Side-chain swaps in a minibinder designed against SdhE

The target was the FAD assembly factor SdhE from Pseudomonadota.

Target sequence: MRNLKKLEKRLLGMHKDDPAKLVLIRLVKSLCLKEDFNLSEIYELSYDDFELALDIMKDWRLDCYSKTRERILEIVTT

Starting binder sequence: MTQQEKDLRILRRLASDYFAKIRNSGPEESERAAAEFEAILEFIIERVSDPKVREFARSLLERVRAWKARQAS

The two are predicted to dock like this:
Amino acid sequence: MRNLKKLEKRLLGMHKDDPAKLVLIRLVKSLCLKEDFNLSEIYELSYDDFELALDIMKDWRLDCYSKTRERILEIVTT
Amino acid sequence: MTQQEKDLRILRRLASDYFAKIRNSGPEESERAAAEFEAILEFIIERVSDPKVREFARSLLERVRAWKARQAS
């Protein structure tokens, strides 16, 4: 749960064209929509964003309900 | 470098880092590292389509689970 709030804050603070934002958006889409994910995309992230991506991967099996996940999904689809 | 080679390189680096943490840390930190790596490997197996990358991730997952089983009494 805490990692998802960190992700929400990070995404809202990133410029729309930031390559790291686009990687994080694709990660969320893989988690939520079962889309394939290219693991190498995290290769070029900064240390903090790489750690965040790993934290989100490890947490992806959280329960199916979360207001934070709904807000993140809105961010990544708009 | 091919997409497969890039993915395998990342997996090898993750494996090196996580198994080092598991072997060299105190019991609490080792258990946490094992749980983290297990979750990451499960994600990779489910979302990365390349069969060789998935096969390698499965072999790593088996090693992590074997370690966890040895810690349980």

All structures described here were computed, and every binding outcome is a prediction drawn from those models rather than a measurement.

1. S49P, in the loop after the binder's second helix, was predicted to improve binding. The serine had hydrogen-bonded to target D36, whereas the proline simply rested against it. Elsewhere, binder Q3 gained a hydrogen bond to target N38, and binder E46 lost its salt bridge to target R61. These exchanges did not clearly explain the gain. The variant became the parent sequence for the next step.

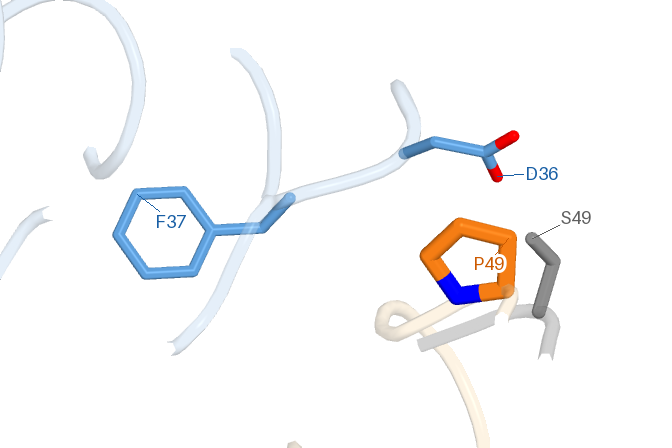
S49P beside target D36 and F37, with the old side chain in gray, the new one in orange and target residues in blue. In every panel, a dashed line is a polar contact in that particular model; a bond that most other predictions lack is treated as absent in the text.

2. I40W, in the second helix, was strongly disfavored by the calculation. The isoleucine had lain against target M57 and K58, but with tryptophan the binder could not be placed reliably. The bulky indole probably did not fit a space suited to a smaller aliphatic group, and I40 was retained.

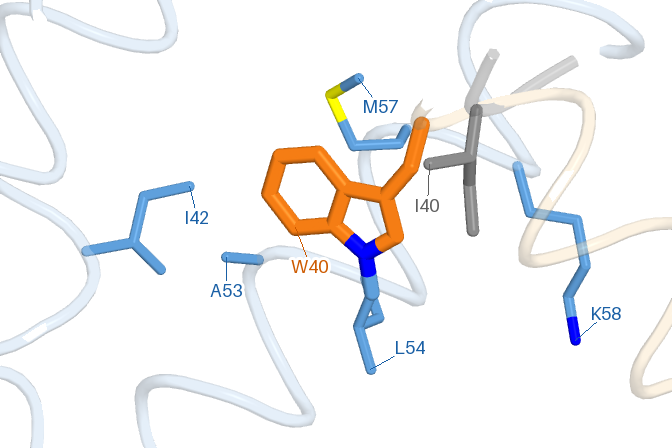
I40W among target I42, A53, L54, M57 and K58.

3. E42F, also in the second helix, was predicted to impair binding. The glutamate's salt bridge to target R61 gave way to a contact between ring and arginine. Binder E46 regained its bridge to R61, while binder A39 lost a backbone hydrogen bond to target W60. An acid seemed the better partner for this positive charge, and E42 stayed.

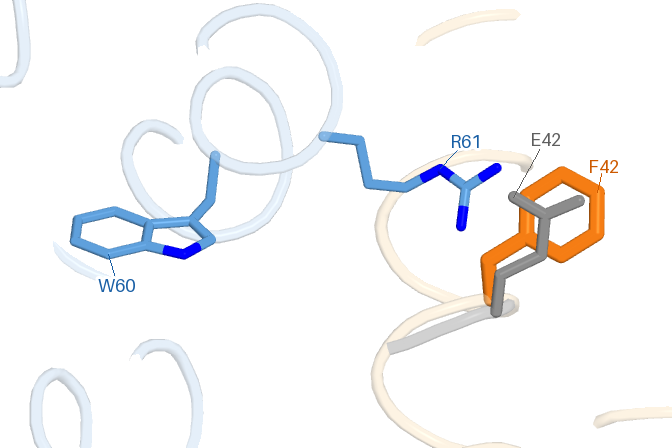
E42F near target W60 and R61.

4. The calculation heavily disfavored L14A+E36Q, a swap in each of the first two helices. Binder L14 had contacted target L54, and binder E36 had formed a salt bridge with target K58. The variant, which shortened a nonpolar side chain and neutralized a charge, yielded no dependable complex. Either loss might have been responsible, and both swaps were discarded.

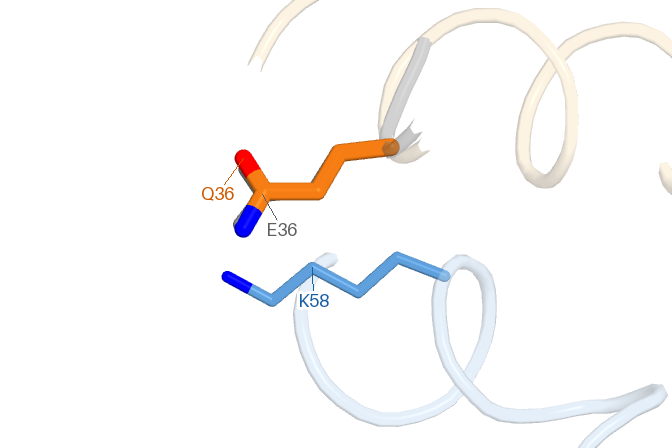
E36Q near target K58, with the variant superimposed on the earlier design's pose.

5. D17R, in the first helix, was favored by the calculation. The aspartate had made no consistent contact, but the arginine reached target E51 and formed a salt bridge. A long, positive side chain facing this acid plausibly outweighed the lost contact between binder E46 and target W60. R17 joined the parent sequence.

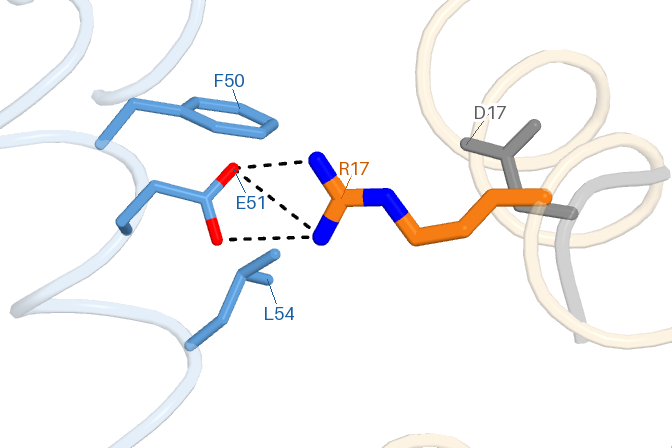
D17R near target F50, E51 and L54.

6. R9Q+R17D, both in the first helix, was predicted to impair binding. Q9 only grazed target Y43, against which R9 had rested, and D17 gave up the bridge to target E51. Binder F43 also lost contact with target S30, while binder E46 recovered target W60. Undoing the previous step could account for the decline, leaving the role of R9Q uncertain. Both arginines were kept.

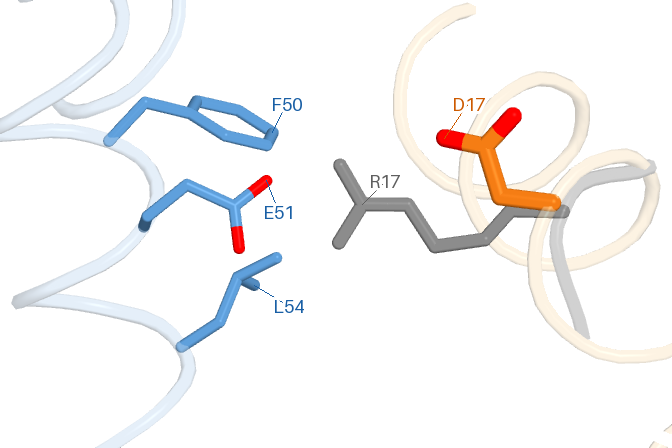
R17D near target F50, E51 and L54.

7. K6R+V48F, in the first helix and the loop after the second respectively, was disfavored by a wide margin, and the calculation found no trustworthy arrangement of the chains. Binder K6 had touched target S40 and paired with target E44, while binder V48 had lightly brushed target F37 and L39. Because arginine preserves the charge, crowding by phenylalanine seemed the likelier cause, but the swaps were not separated. Neither was adopted.

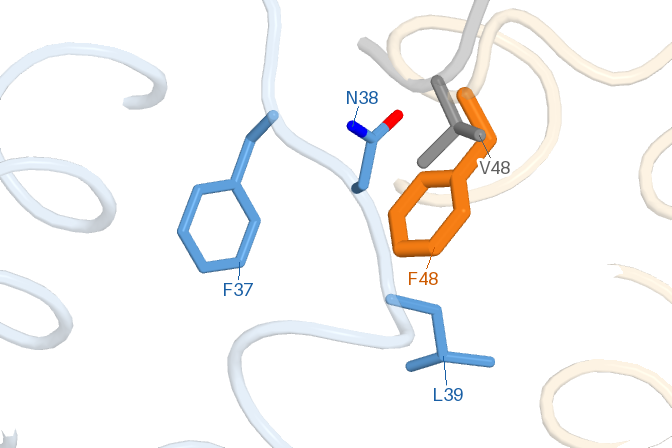
V48F beside target F37, N38 and L39.

8. D7S+S16I, both in the first helix, was predicted to improve binding greatly. Like the aspartate, S7 touched target L39 and hydrogen-bonded to the backbone of target S40. Position 16 had no stable target contact before or after. New contacts joined binder M1 to target Y43, binder Q3 to target S40, and binder I10 to target F50. A smaller, neutral residue at 7 may have let the helix settle closer, and isoleucine may have influenced the binder's own fold. The credit could not be divided, and both entered the parent sequence.

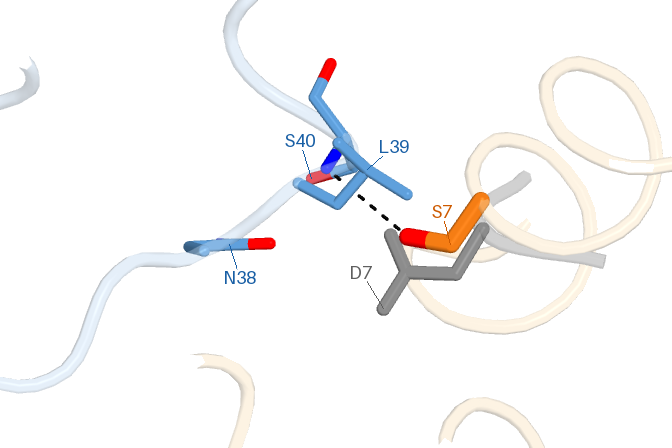
D7S beside target N38, L39 and S40.

9. Q3E, at the start of the first helix, left predicted binding essentially unchanged. Glutamate kept the glutamine's hydrogen bond to target N38 and its contact with target S40, suggesting that similar shape mattered more than charge. The parent sequence retained Q3.

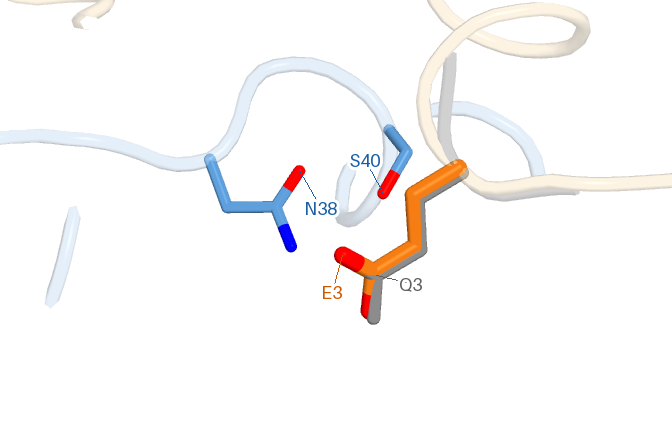
Q3E near target N38 and S40.

10. S7T+L11I, in the first helix, was neither favored nor disfavored by the calculation. Threonine, another small hydroxyl residue, reproduced the serine's contacts with target L39 and the S40 backbone. I11 met target L39 more fully than L11 had, but binder V48 lost that contact, and binder E42 lost its bridge to target R61. Gains and losses may have balanced, and the pair was not kept.

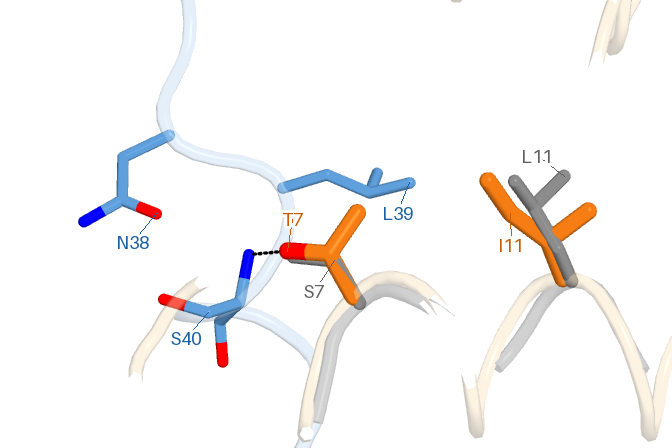
S7T+L11I beside target N38, L39 and S40.

11. I44L+P49A, in the second helix and the following loop, made little difference to predicted binding. Leucine preserved the isoleucine's nonpolar contact with target L39, while alanine, unlike proline, only skimmed target D36 and F37. Binder L11 took up contact with target L39 as binder V48 lost it, and binder E46 touched target W60. Aliphatic cover of L39 thus persisted, and the parent sequence stood.

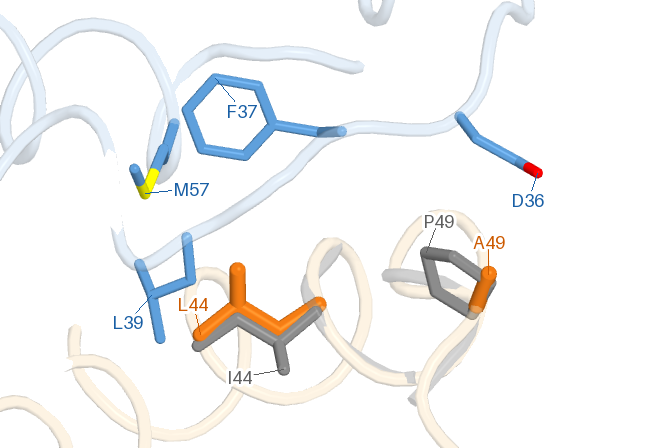
I44L+P49A near target D36, F37, L39 and M57.

12. For R47N+P49K, at the end of the second helix and in the loop beyond, the prediction was again level with the parent sequence. R47 had hydrogen-bonded to the backbone of target S30 and lain against target K34. N47 lost the K34 contact but still bonded to S30 and kept the backbone-to-backbone hydrogen bond with target F37, which needs no particular side chain. K49 rested against target D36 as proline had, and binder V48 lost contact with target L39. Neither swap was carried forward.

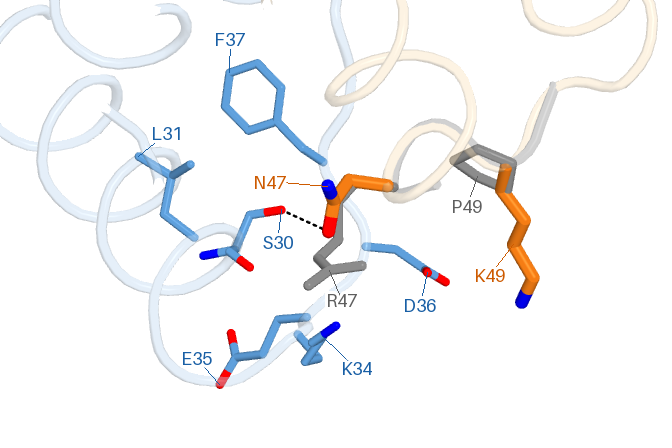
R47N+P49K near target S30, L31, K34, E35, D36 and F37.

13. R13L, in the first helix, had no appreciable effect on predicted binding. The arginine had only glanced off target Y43, and leucine made no lasting contact. Charge at this peripheral position appeared to contribute little, and R13 remained.

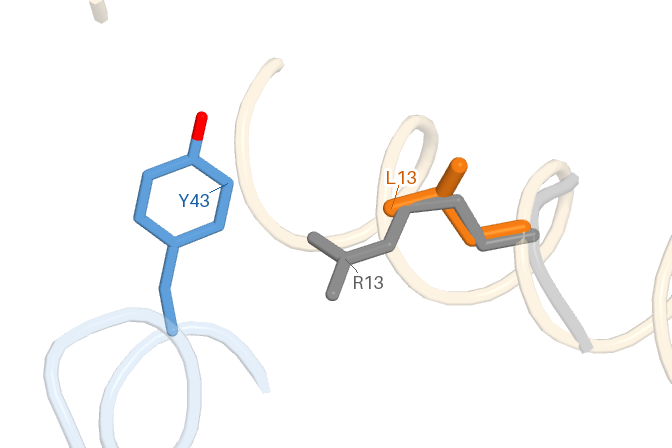
R13L near target Y43.

14. R13S+L14N, neighbors in the first helix, proved neutral in the calculation. Serine lost the faint contact with target Y43, asparagine lay against target L54 as leucine had, and binder E46 gained contact with target W60. Position 14 therefore tolerated a polar residue of roughly leucine's size, although this did not settle whether alanine had been too small in step 4. The parent sequence was unchanged.

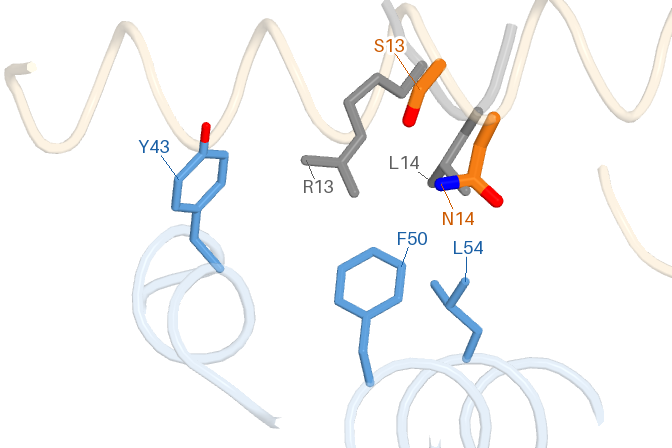
R13S+L14N near target Y43, F50 and L54.

15. M1A, at the binder's amino terminus, was predicted to bind about as well as the parent sequence. Alanine lost the methionine's contact with target Y43, which suggests that this terminal contact was dispensable. M1 was left in place.

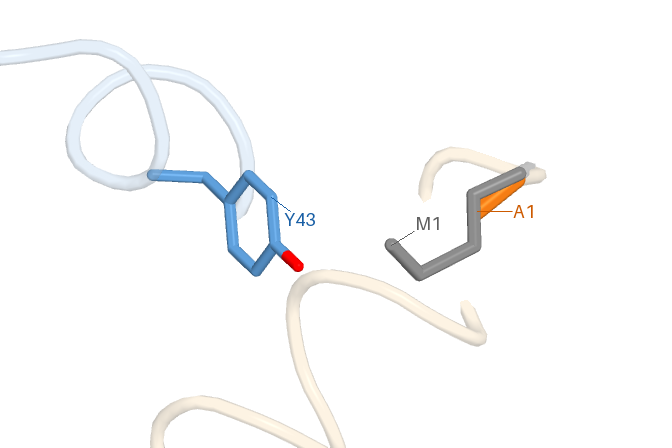
M1A near target Y43.

16. P49Y, in the loop after the second helix, did not shift the prediction. Tyrosine leaned against target D36 just as proline had. The position seemed open enough to accept an aromatic ring without benefiting from it, and proline was retained.

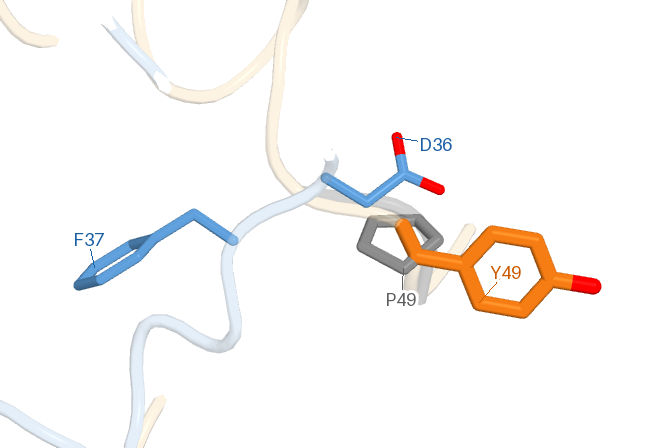
P49Y beside target D36 and F37.

17. R9I+P49G, in the first helix and the same loop, left predicted binding much as it was. Isoleucine maintained the arginine's contact with target Y43, so charge appeared unnecessary there, while glycine scarcely reached target D36 and F37. Target W60 gained a hydrogen bond from the backbone of binder A39 and contacts with binder E46 and R47. Even glycine was thus tolerated at 49, arguing against loop rigidity as the explanation for step 1. The pair was not adopted.

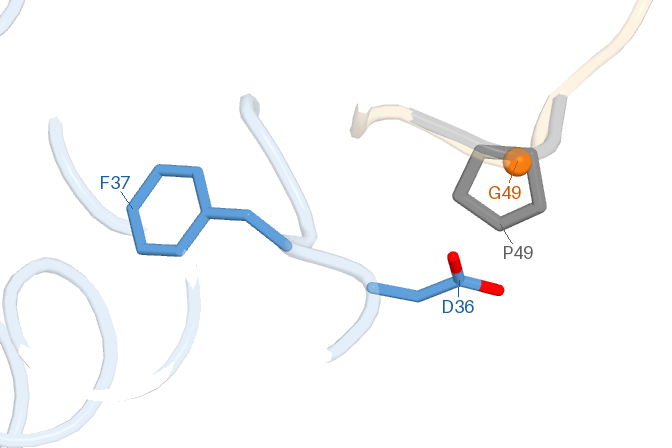
P49G beside target D36 and F37.

18. The calculation was indifferent to K6E, in the first helix. Glutamate kept the lysine's contacts with target S40 and Y43 but replaced its salt bridge to target E44 with a close approach of like charges. Binder E46 gained contact with target W60. The charge pair, perhaps weakened by exposure to solvent, seemed to matter little, and K6 stayed.

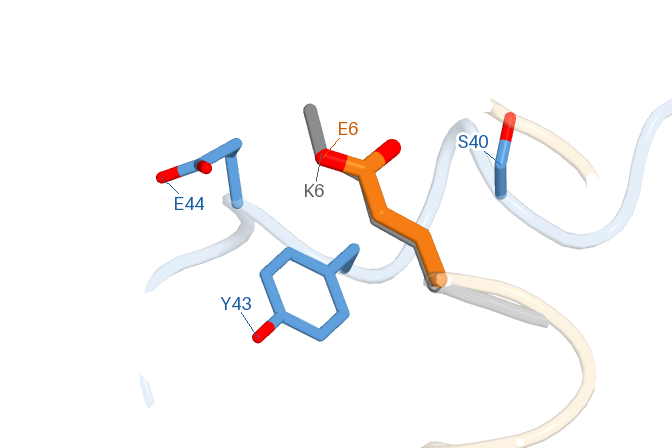
K6E near target S40, Y43 and E44.

The best design overall was that of step 8, which carried D7S+S16I+D17R+S49P. Its interface was modeled with confidence, and it was predicted to bind far better than the starting design.

Final binder sequence: MTQQEKSLRILRRLAIRYFAKIRNSGPEESERAAAEFEAILEFIIERVPDPKVREFARSLLERVRAWKARQAS

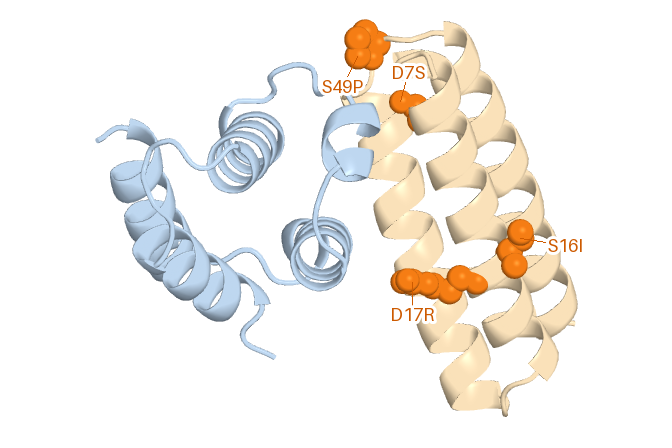
The final complex, with the target in pale blue, the binder in pale orange and side chains that differ from the start as orange spheres.

Taken together, the predictions favored a nonpolar center bordered by polar partners. Binder I10 met target L39, I42, Y43 and F50, and binder F43 met target L27, L31, F37 and M57, although neither binder residue was varied. Binder position 40 suited isoleucine against target L54, M57 and K58, and position 44 accepted isoleucine or leucine against target L39. Around this center, the calculation favored arginine at binder position 17 opposite target E51, and glutamate over phenylalanine at 42 opposite target R61. It also favored a small hydroxyl residue at 7 beside the target S40 backbone, but only tested this together with isoleucine at 16.

The predictions argued against tryptophan at binder position 40 and aspartate at 17. They also disfavored L14A+E36Q and K6R+V48F, so a prudent design would keep a medium-sized side chain at 14, an acid at 36 facing target K58 and a compact residue at 48. Binder positions 1, 3, 9, 13 and 47 tolerated substitution, as did 6 when changed to glutamate. At 49, proline was favored over serine, but the other replacements were predicted to serve about equally well.